An aspartate in a loop of the target, just beyond two methionines and a histidine, sets a negative charge beside a largely uncharged stretch of surface. The target is a bacterial glycosyltransferase family 1 protein, possibly a single domain of it, and the binder is a nanobody. Every structure and binding outcome here is a prediction, with no experimental measurement behind it.

Target sequence: MQKRIIDIDYQDTLDGPKGKLLADFMAATLKHGHDVRIASFGMVPRREKLIEIYGSFMASVLVVSKNTLIEGYAQTGAMMHDILVDDNPVVREDEAGFKDFCNRWVHPESATLIEELQDIARTELGFEWKPQVLEC

Starting nanobody: EVQLVESGGGLVQPGGSLRLSCAASDYLSSRYVMGWYRQAPGKGREFVAAINSRGRTNYADSVKGRFTISRDNSKNTVYLQMNSLRAEDTAVYYCAAYNLLTFTIDYWGQGTQVTVSS

The two are predicted to dock like this:
């Protein structure tokens, strides 16, 4: 499997009710050799706080501004996201809507969230994800 | 460490076609978006076309419908098919690799001249 980039929004996504489940997925994704970013417009806690809340794997998570990603798209044609977990993603308004800014989007409050993330892990990331804690 | 080498430039009449090639000296991971840029004399370098590791393409409005970017992963090569060429397409064309994690172009080719003139 090719190395992928997984983007997770912070507000109402990682800091929301599914945050611990998403953190488990992020840690597993890093363990299998992929890149993980927190992509946000707003403030994200400092790395020490992220490590305290979510675990030591946060030392390996990149934190990027969505504004930087938008600038990259404007200057290079590079899409903002490949695989995105976000409750309110940035979209480009056109005939197709969201299609120009990511290849795959998952809502963190989706009724099928676990199944969607397991499908991504298997089909895109090359591993079987088994959530270790569902409601800790 | 990775070198990008363009070829296929030349002199062509308006309405003509050219196919540019960009060969990479080594494998480039999926964190790179491959692209073509051009620079006309006295102007800044401008985006032309890009292709990601999934094969998804983006184009500048000025070339949409006339140019097609493609890739052959088995040859580490990216192509730009240029049709319906116009005088304003005259430029040095550069192949580049944009790093999605650092937001930088890490590799540039040397450039290949395209001249559209009657």
């Amino acid at each position: 499997m090719q190395k992928r980039i997984i983007d997770i929004d912070y507000q109402d996504t990682l800091d929301g009710p599914k945050g611990k489940l998403l953190a488990d997925f992020m840690a597993a994704t890093l363990k299998h050799g992929h890149d993980v970013r927190i992509a946000s417009f707003g403030m994200v806690p400092r790395r020490e706080k992220l490590i305290e809340i979510y675990g030591s794997f946060m030392a390996s998570v990149l934190v990027v501004s969505k504004n930087t990603l938008i600038e990259g798209y404007a200057q290079t044609g590079a899409m903002m996201h490949d695989i995105l977990v976000d409750d309110n993603p940035v979209v480009r308004e056109d005939e197709a809507g969201f299609k120009d800014f990511c290849n795959r989007w998952v809502h963190p409050e989706s009724a099928t969230l676990i199944e969607e993330l397991q499908d991504i892990a298997r089909t895109e990331l090359g591993f079987e994800w088994k959530p270790q804690v569902l409601e800790c | 460490e990775v070198q990008l080498v363009e070829s296929g430039g030349g002199l062509v009449q308006p309405g003509g076609s050219l196919r540019l090639s960009c060969a990479a000296s080594d494998y480039l991971s999926s964190r790179y978006v491959m692209g073509w840029y051009r620079q006309a004399p006295g102007k800044g370098r401008e985006f032309v076309a890009a292709i990601n590791s999934r094969g998804r393409t983006n184009y500048a409005d000025s070339v949409k419908g006339r140019f097609t970017i493609s890739r052959d992963n088995s040859k580490n090569t990216v192509y730009l098919q240029m049709n319906s060429l116009r005088a304003e397409d005259t430029a040095v064309y550069y192949c580049a690799a944009y790093n999605l994690l650092t937001f930088t172009i890490d590799y540039w080719g040397q450039g290949t001249q395209v001249t559209v003139s009657s």

Numbering is sequential along each chain, with no antibody scheme applied. The aspartate is the target's D82, and the starting binder meets it with R54 of CDR2. In CDR3, the binder's L100 and L101 lie on the target's strands around I5, while F103 rests against V64 and the helical residues T68 and L69. Each round modifies the parent sequence, meaning the best design so far.

Round 1. The R31Y and R54S mutations are predicted to compromise affinity for the target. In the parent, R31 forms a salt bridge with the target's D35, and R54 with D82 and E124, although each also sits near a positive target residue. Neither replacement is charged, so losing those bridges is a plausible cause. The variant has no reliable pose in which to check this, and the parent stays.

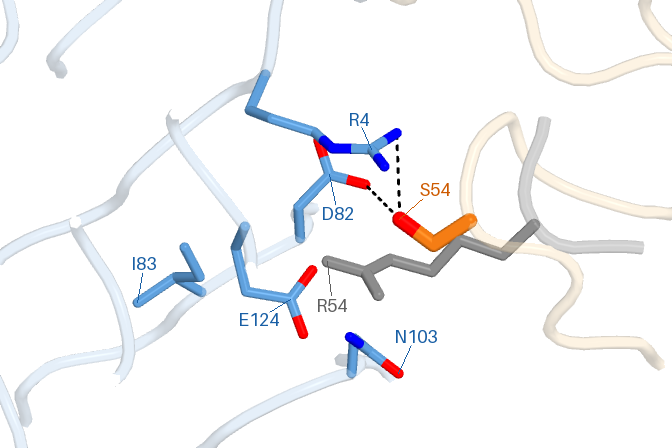
R54S near the target's R4, D82, N103 and E124, with the old side chain in gray, the new one in orange and target residues in blue. In every panel, a dashed line is a polar contact in that particular model; the text counts only contacts that most of the models share.

Round 2. When introduced into this binder, L100R and F103P improve predicted binding. Like the leucine, R100 touches the target's I5 and makes a backbone hydrogen bond to R37. It also hydrogen-bonds to the M79 backbone and takes over the D82 salt bridge from the binder's R54. Arginine seems suited to this spot, with a hydrocarbon stem for I5 and a charged tip for D82. P103 gives up the target's V64 but keeps T68 and L69. Their separate shares are unknown, and both mutations enter the parent sequence.

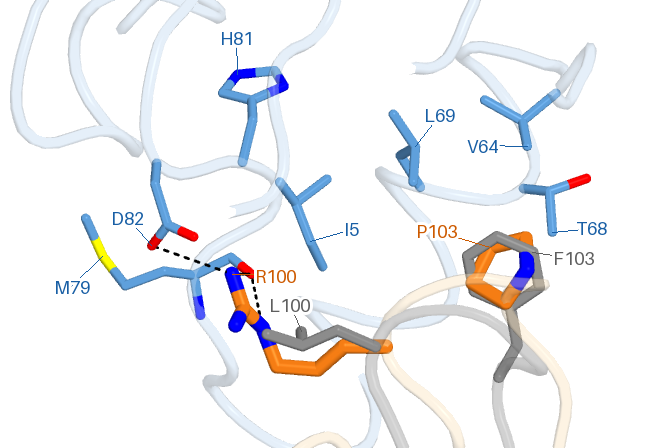
L100R and F103P with the target's I5, V64, T68, L69, M79 and D82.

Round 3. In the S53T, L101H variant, the modelled bond with the target is far weaker than in the parent. S53 only grazes the target's Q2, whereas L101 nestles among I5, D35, R37 and L62. A polar ring may fit that partly hydrophobic patch poorly, but no dependable pose emerges and the threonine could also contribute. Neither is kept.

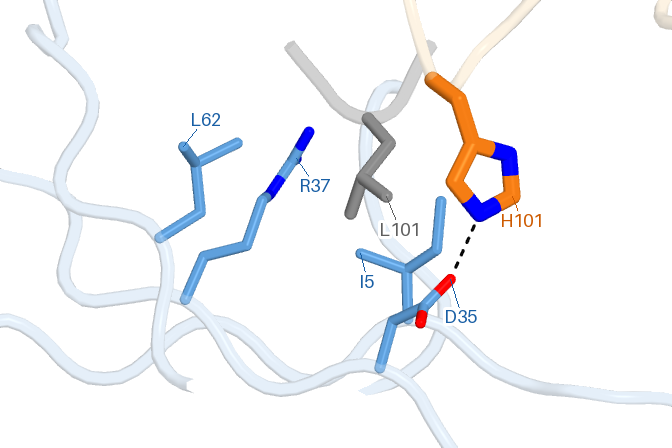
L101H beside the target's I5, D35, R37 and L62.

Round 4. With V33I, A50T, S53Y and Y98F, the binder is expected to hold the target more tightly. I33 lies against the target's T76 and A78, and the new hydroxyl of T50 hydrogen-bonds to the T76 backbone. Y53 spans a gap that serine left open, resting on Q2, R4 and D82 and hydrogen-bonding to D82 and N103. F98, lacking the tyrosine hydroxyl, trades A78 for Q75 and M80 while keeping G72 and T76. The binder's framework Y37 also gains a hydrogen bond to the Q75 backbone. All four mutations are carried forward.

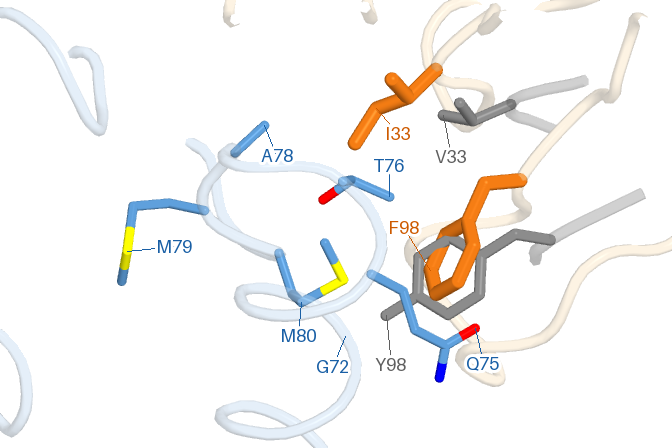
Y98F and V33I against the target's G72, Q75, T76, A78 and M80.

Round 5. Predicted binding with S29D, I33V and I105V improves. Positions 29 and 105 have no lasting contact with the target before or after, and V33 keeps A78 but lets go of T76. The binder's R31 loses both its salt bridge with the target's D35 and its unfavorable closeness to K3. These contacts do not clearly explain the gain. This variant becomes the parent.

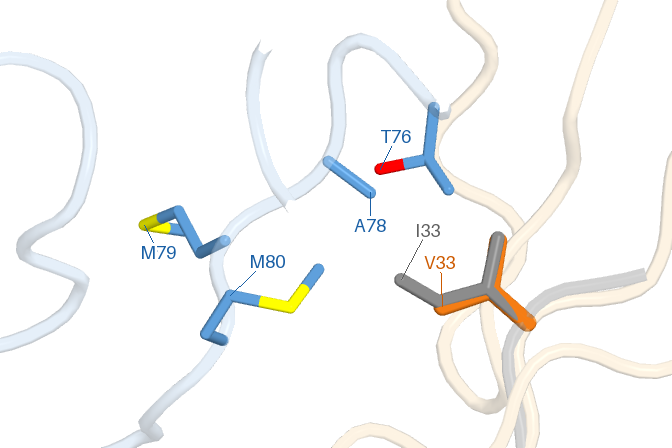
I33V next to the target's T76 and A78.

Round 6. The T50A, Y53S, F98Y and V105I mutations sharply compromise computed affinity. All four restore starting residues. A50 cannot hydrogen-bond to the target's T76 backbone, S53 loses the tyrosine's hydrogen bonds to R4 and D82, and Y98 no longer reaches G72, Q75 or M80. Position 105 remains out of steady contact. Together with round 4, this supports T50, Y53 and F98 as a group, without singling one out. The parent keeps them.

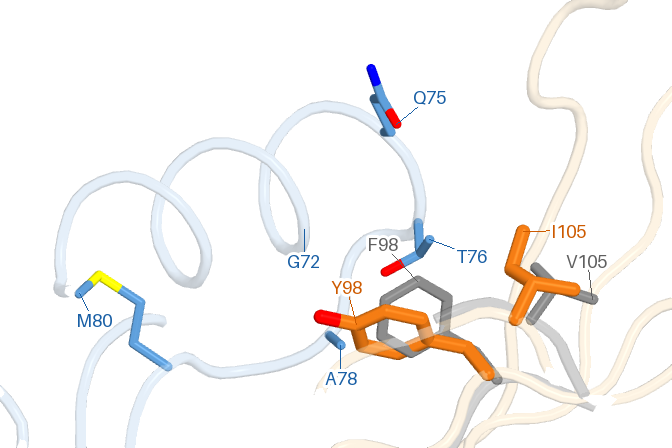
F98Y and V105I, shown with the target's G72, Q75, T76, A78 and M80.

Round 7. When introduced into this binder, R54G and L101F severely impair predicted binding. Glycine removes the salt bridge with the target's E124, and the neighboring Y53 loses its hold on R4. F101 touches the same target residues as leucine, so the ring finds no new partners. The lost bridge, a more flexible CDR2 or a poorer fit of the ring could each matter. The parent is unchanged.

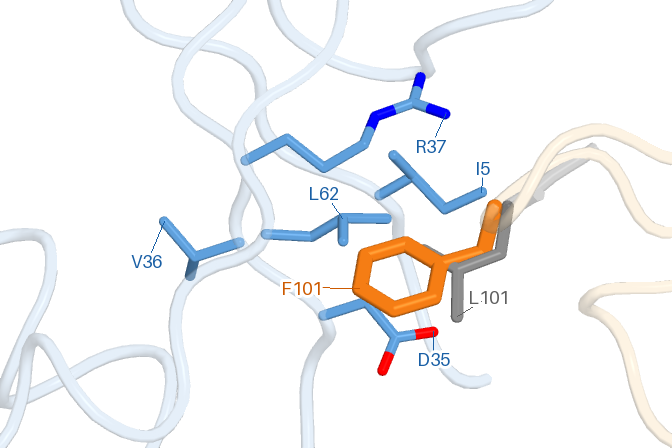
L101F among the target's I5, D35, R37 and L62.

Round 8. In the N52D, Y53G, R54E, R100L variant, the bond with the target is predicted to be weaker than in the parent. Position 52 makes no steady contact either way. E54 pairs with the target's R4, but gives up E124 and brings a negative charge close to D82. G53 and L100 both abandon D82, although the leucine still covers I5 and M80. Replacing the aspartate's partners with a nearby like charge probably outweighs the new salt bridge. The variant is dropped.

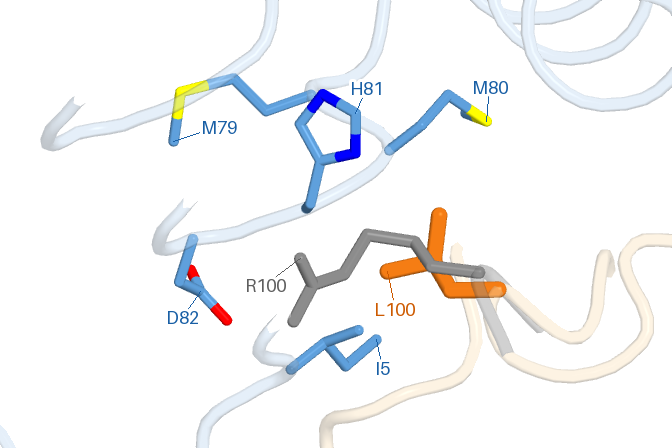
R100L with the target's I5, M80 and D82.

Round 9. With Y53N, N58A and R100Y, the binder is expected to hold the target far more loosely. No trustworthy pose results, so only the parent's contacts offer clues. Asparagine is shorter than the tyrosine that reaches the target's R4 and D82, alanine lacks the amide that N58 offers the G77 backbone, and tyrosine cannot form a salt bridge with D82. None is adopted.

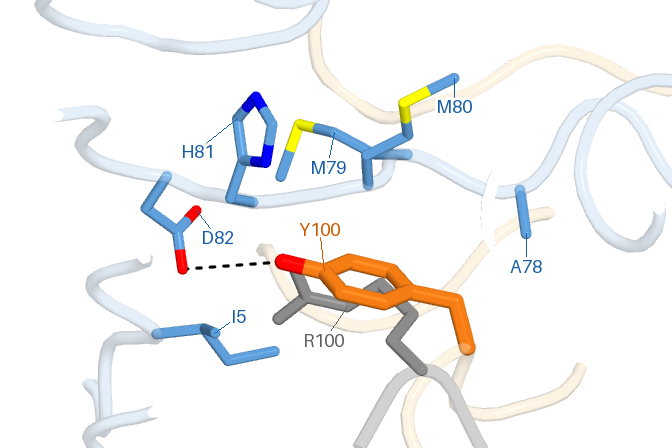
R100Y near the target's I5, M79, M80 and D82.

Round 10. Modelled binding with Y27L, N58E, L101I and T102V worsens greatly. In the parent, Y27 hydrogen-bonds to the target's Q2, N58 to the G77 backbone, and T102 only brushes R37. L27 loses the hydroxyl, E58 cannot donate a side-chain hydrogen bond, and I101 branches closer to a backbone that bonds with R37. Any of these might hurt, but the variant's placement is too uncertain to tell. The parent stands.

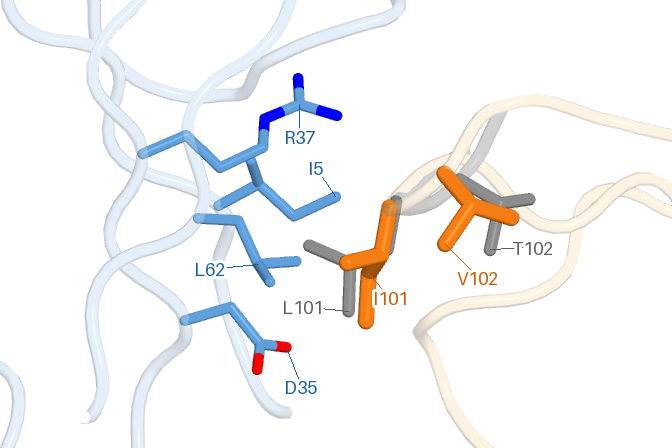
L101I and T102V beside the target's I5, D35, R37 and L62.

Round 11. The R54E, F98L and P103F mutations heavily compromise predicted affinity. E54 again swaps the target's E124 for R4. L98 retains only T76, losing G72, Q75 and M80, which suggests that this surface suits a broad, flat ring. F103 adds L69 to the proline's contacts with T68 and M80, but that extra contact does not rescue the combination. All three are set aside.

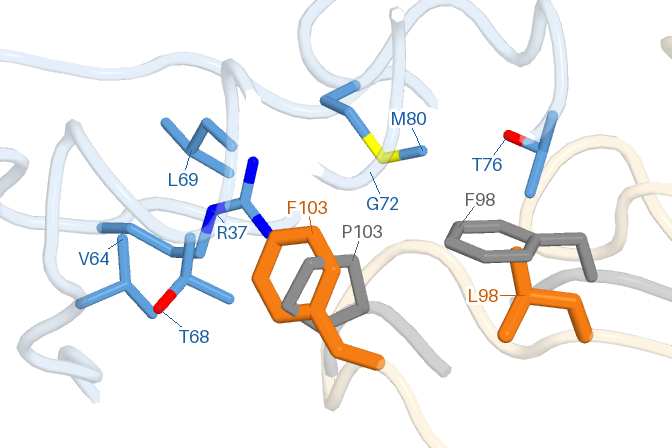
P103F and F98L with the target's T68, L69, G72, T76 and M80.

Round 12. When introduced into this binder, Y53W and R100W strongly impair computed binding. Both parent residues engage the target's D82, through a hydrogen bond and a salt bridge. Tryptophan offers neither a hydroxyl nor a charge, and its bulk may crowd the site, though there is no credible pose to confirm it. The parent is retained.

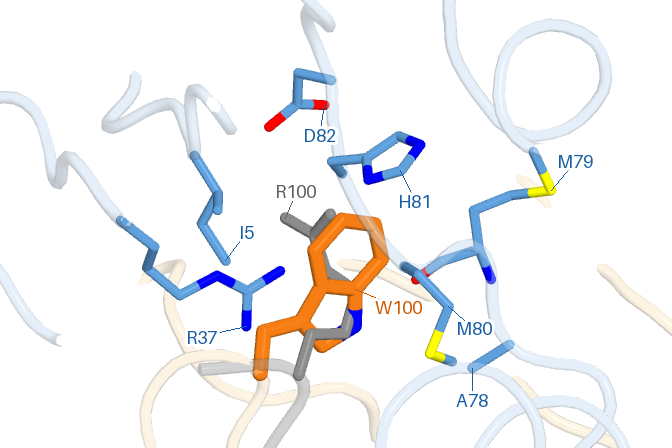
R100W near the target's I5, R37, M80 and D82.

Round 13. In the Y53G, L101Y variant, the predicted bond with the target is much weaker than in the parent, and the pose is unresolved. Glycine removes the ring lying on the target's Q2, R4 and D82, while tyrosine puts a larger, more polar group by I5 and L62. Round 8 also includes G53 and loses less, which hints at a cost from Y101, although the other mutations differ. Neither goes forward.

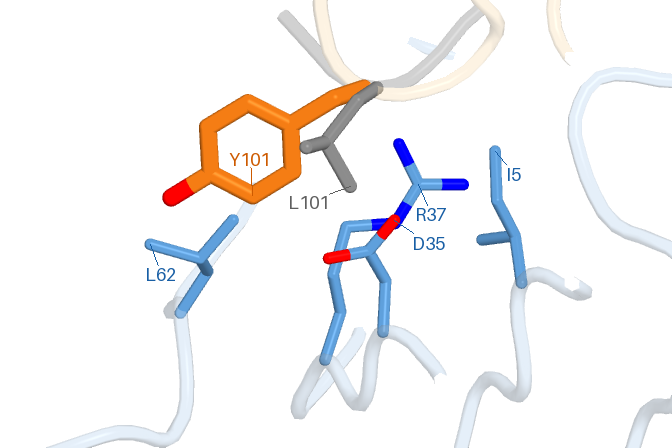
L101Y, laid onto the parent's pose, with the target's I5, D35, R37 and L62.

Round 14. With V33L and R56Y, the binder is expected to hold the target about as well as the parent does. L33 adds the target's T76 to its A78 contact, while the binder's F98 slips off G72. R56 only skims the target's M79, and Y56 similarly skims the target's D100. Both positions appear to have some latitude, but with no clear gain the parent remains.

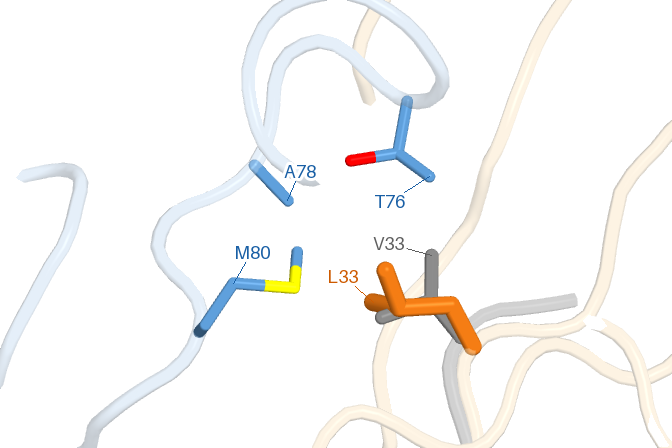
V33L against the target's T76, A78 and M80.

Round 15. Predicted binding with V33W, F98T and R100F worsens dramatically. W33 is much bulkier than the valine on the target's A78, T98 lacks the ring that spans G72 to M80, and F100 has no charge for D82. These explanations remain inferences, since the variant finds no convincing pose. It is discarded.

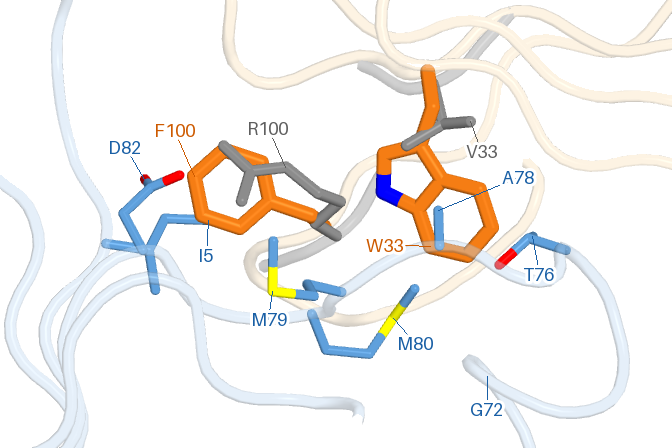
R100F and V33W, laid onto the parent's pose, with the target's I5, T76, A78, M80 and D82.

Round 16. The S30Y, Y53H, R54L and P103E mutations greatly compromise modelled affinity, and no reliable pose is found. Y30 puts a large ring where serine hydrogen-bonds to the target's K3 backbone, and H53 has less reach toward R4 and D82. L54 cannot pair with E124, while E103 brings a charge to the uncharged T68 and M80. The individual costs cannot be separated, and the parent stays.

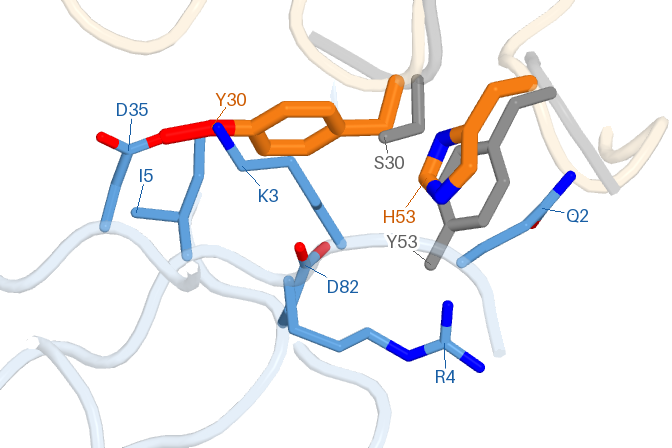
S30Y and Y53H near the target's Q2, K3, R4 and D82.

The best design overall comes from round 5 and differs from the start by S29D, A50T, S53Y, Y98F, L100R, F103P and I105V. It is predicted to bind far better than the starting nanobody, with a confidently modelled interface.

Final sequence: EVQLVESGGGLVQPGGSLRLSCAASDYLDSRYVMGWYRQAPGKGREFVATINYRGRTNYADSVKGRFTISRDNSKNTVYLQMNSLRAEDTAVYYCAAFNRLTPTVDYWGQGTQVTVSS

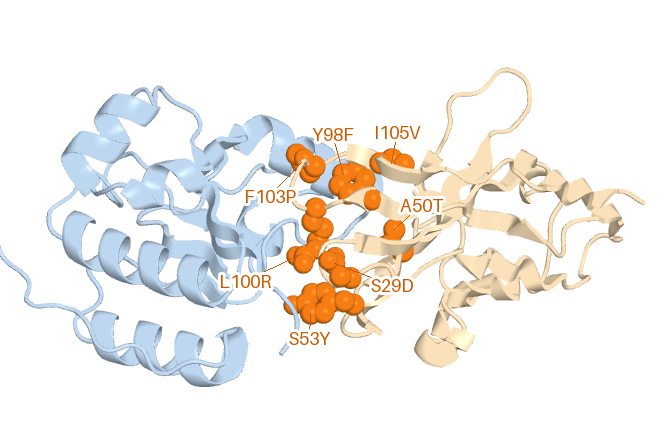
The final complex, with the target in pale blue, the binder in pale orange and side chains that differ from the start as orange spheres.

The predictions favor a binder that meets the target's D82 from two loops, with an arginine at 100 that also lies along I5 and M80, and a tyrosine at 53 that hydrogen-bonds to both D82 and R4. They favor leucine at 101 for the I5 and L62 patch, phenylalanine at 98 across G72, Q75, T76 and M80, and a compact proline at 103 by T68. Around these, the binder's S30, Y37, T50 and N58 supply hydrogen bonds to the target's backbone, and R54 pairs with E124. Position 33 accommodates a small or medium aliphatic side chain.

The predictions disfavor variants that put aromatic rings at 100 or 101, shrink 53 or 98, or remove the positive charge at 54. Every mutation is tried in combination, so these preferences are firmer as an overall pattern than at any single position.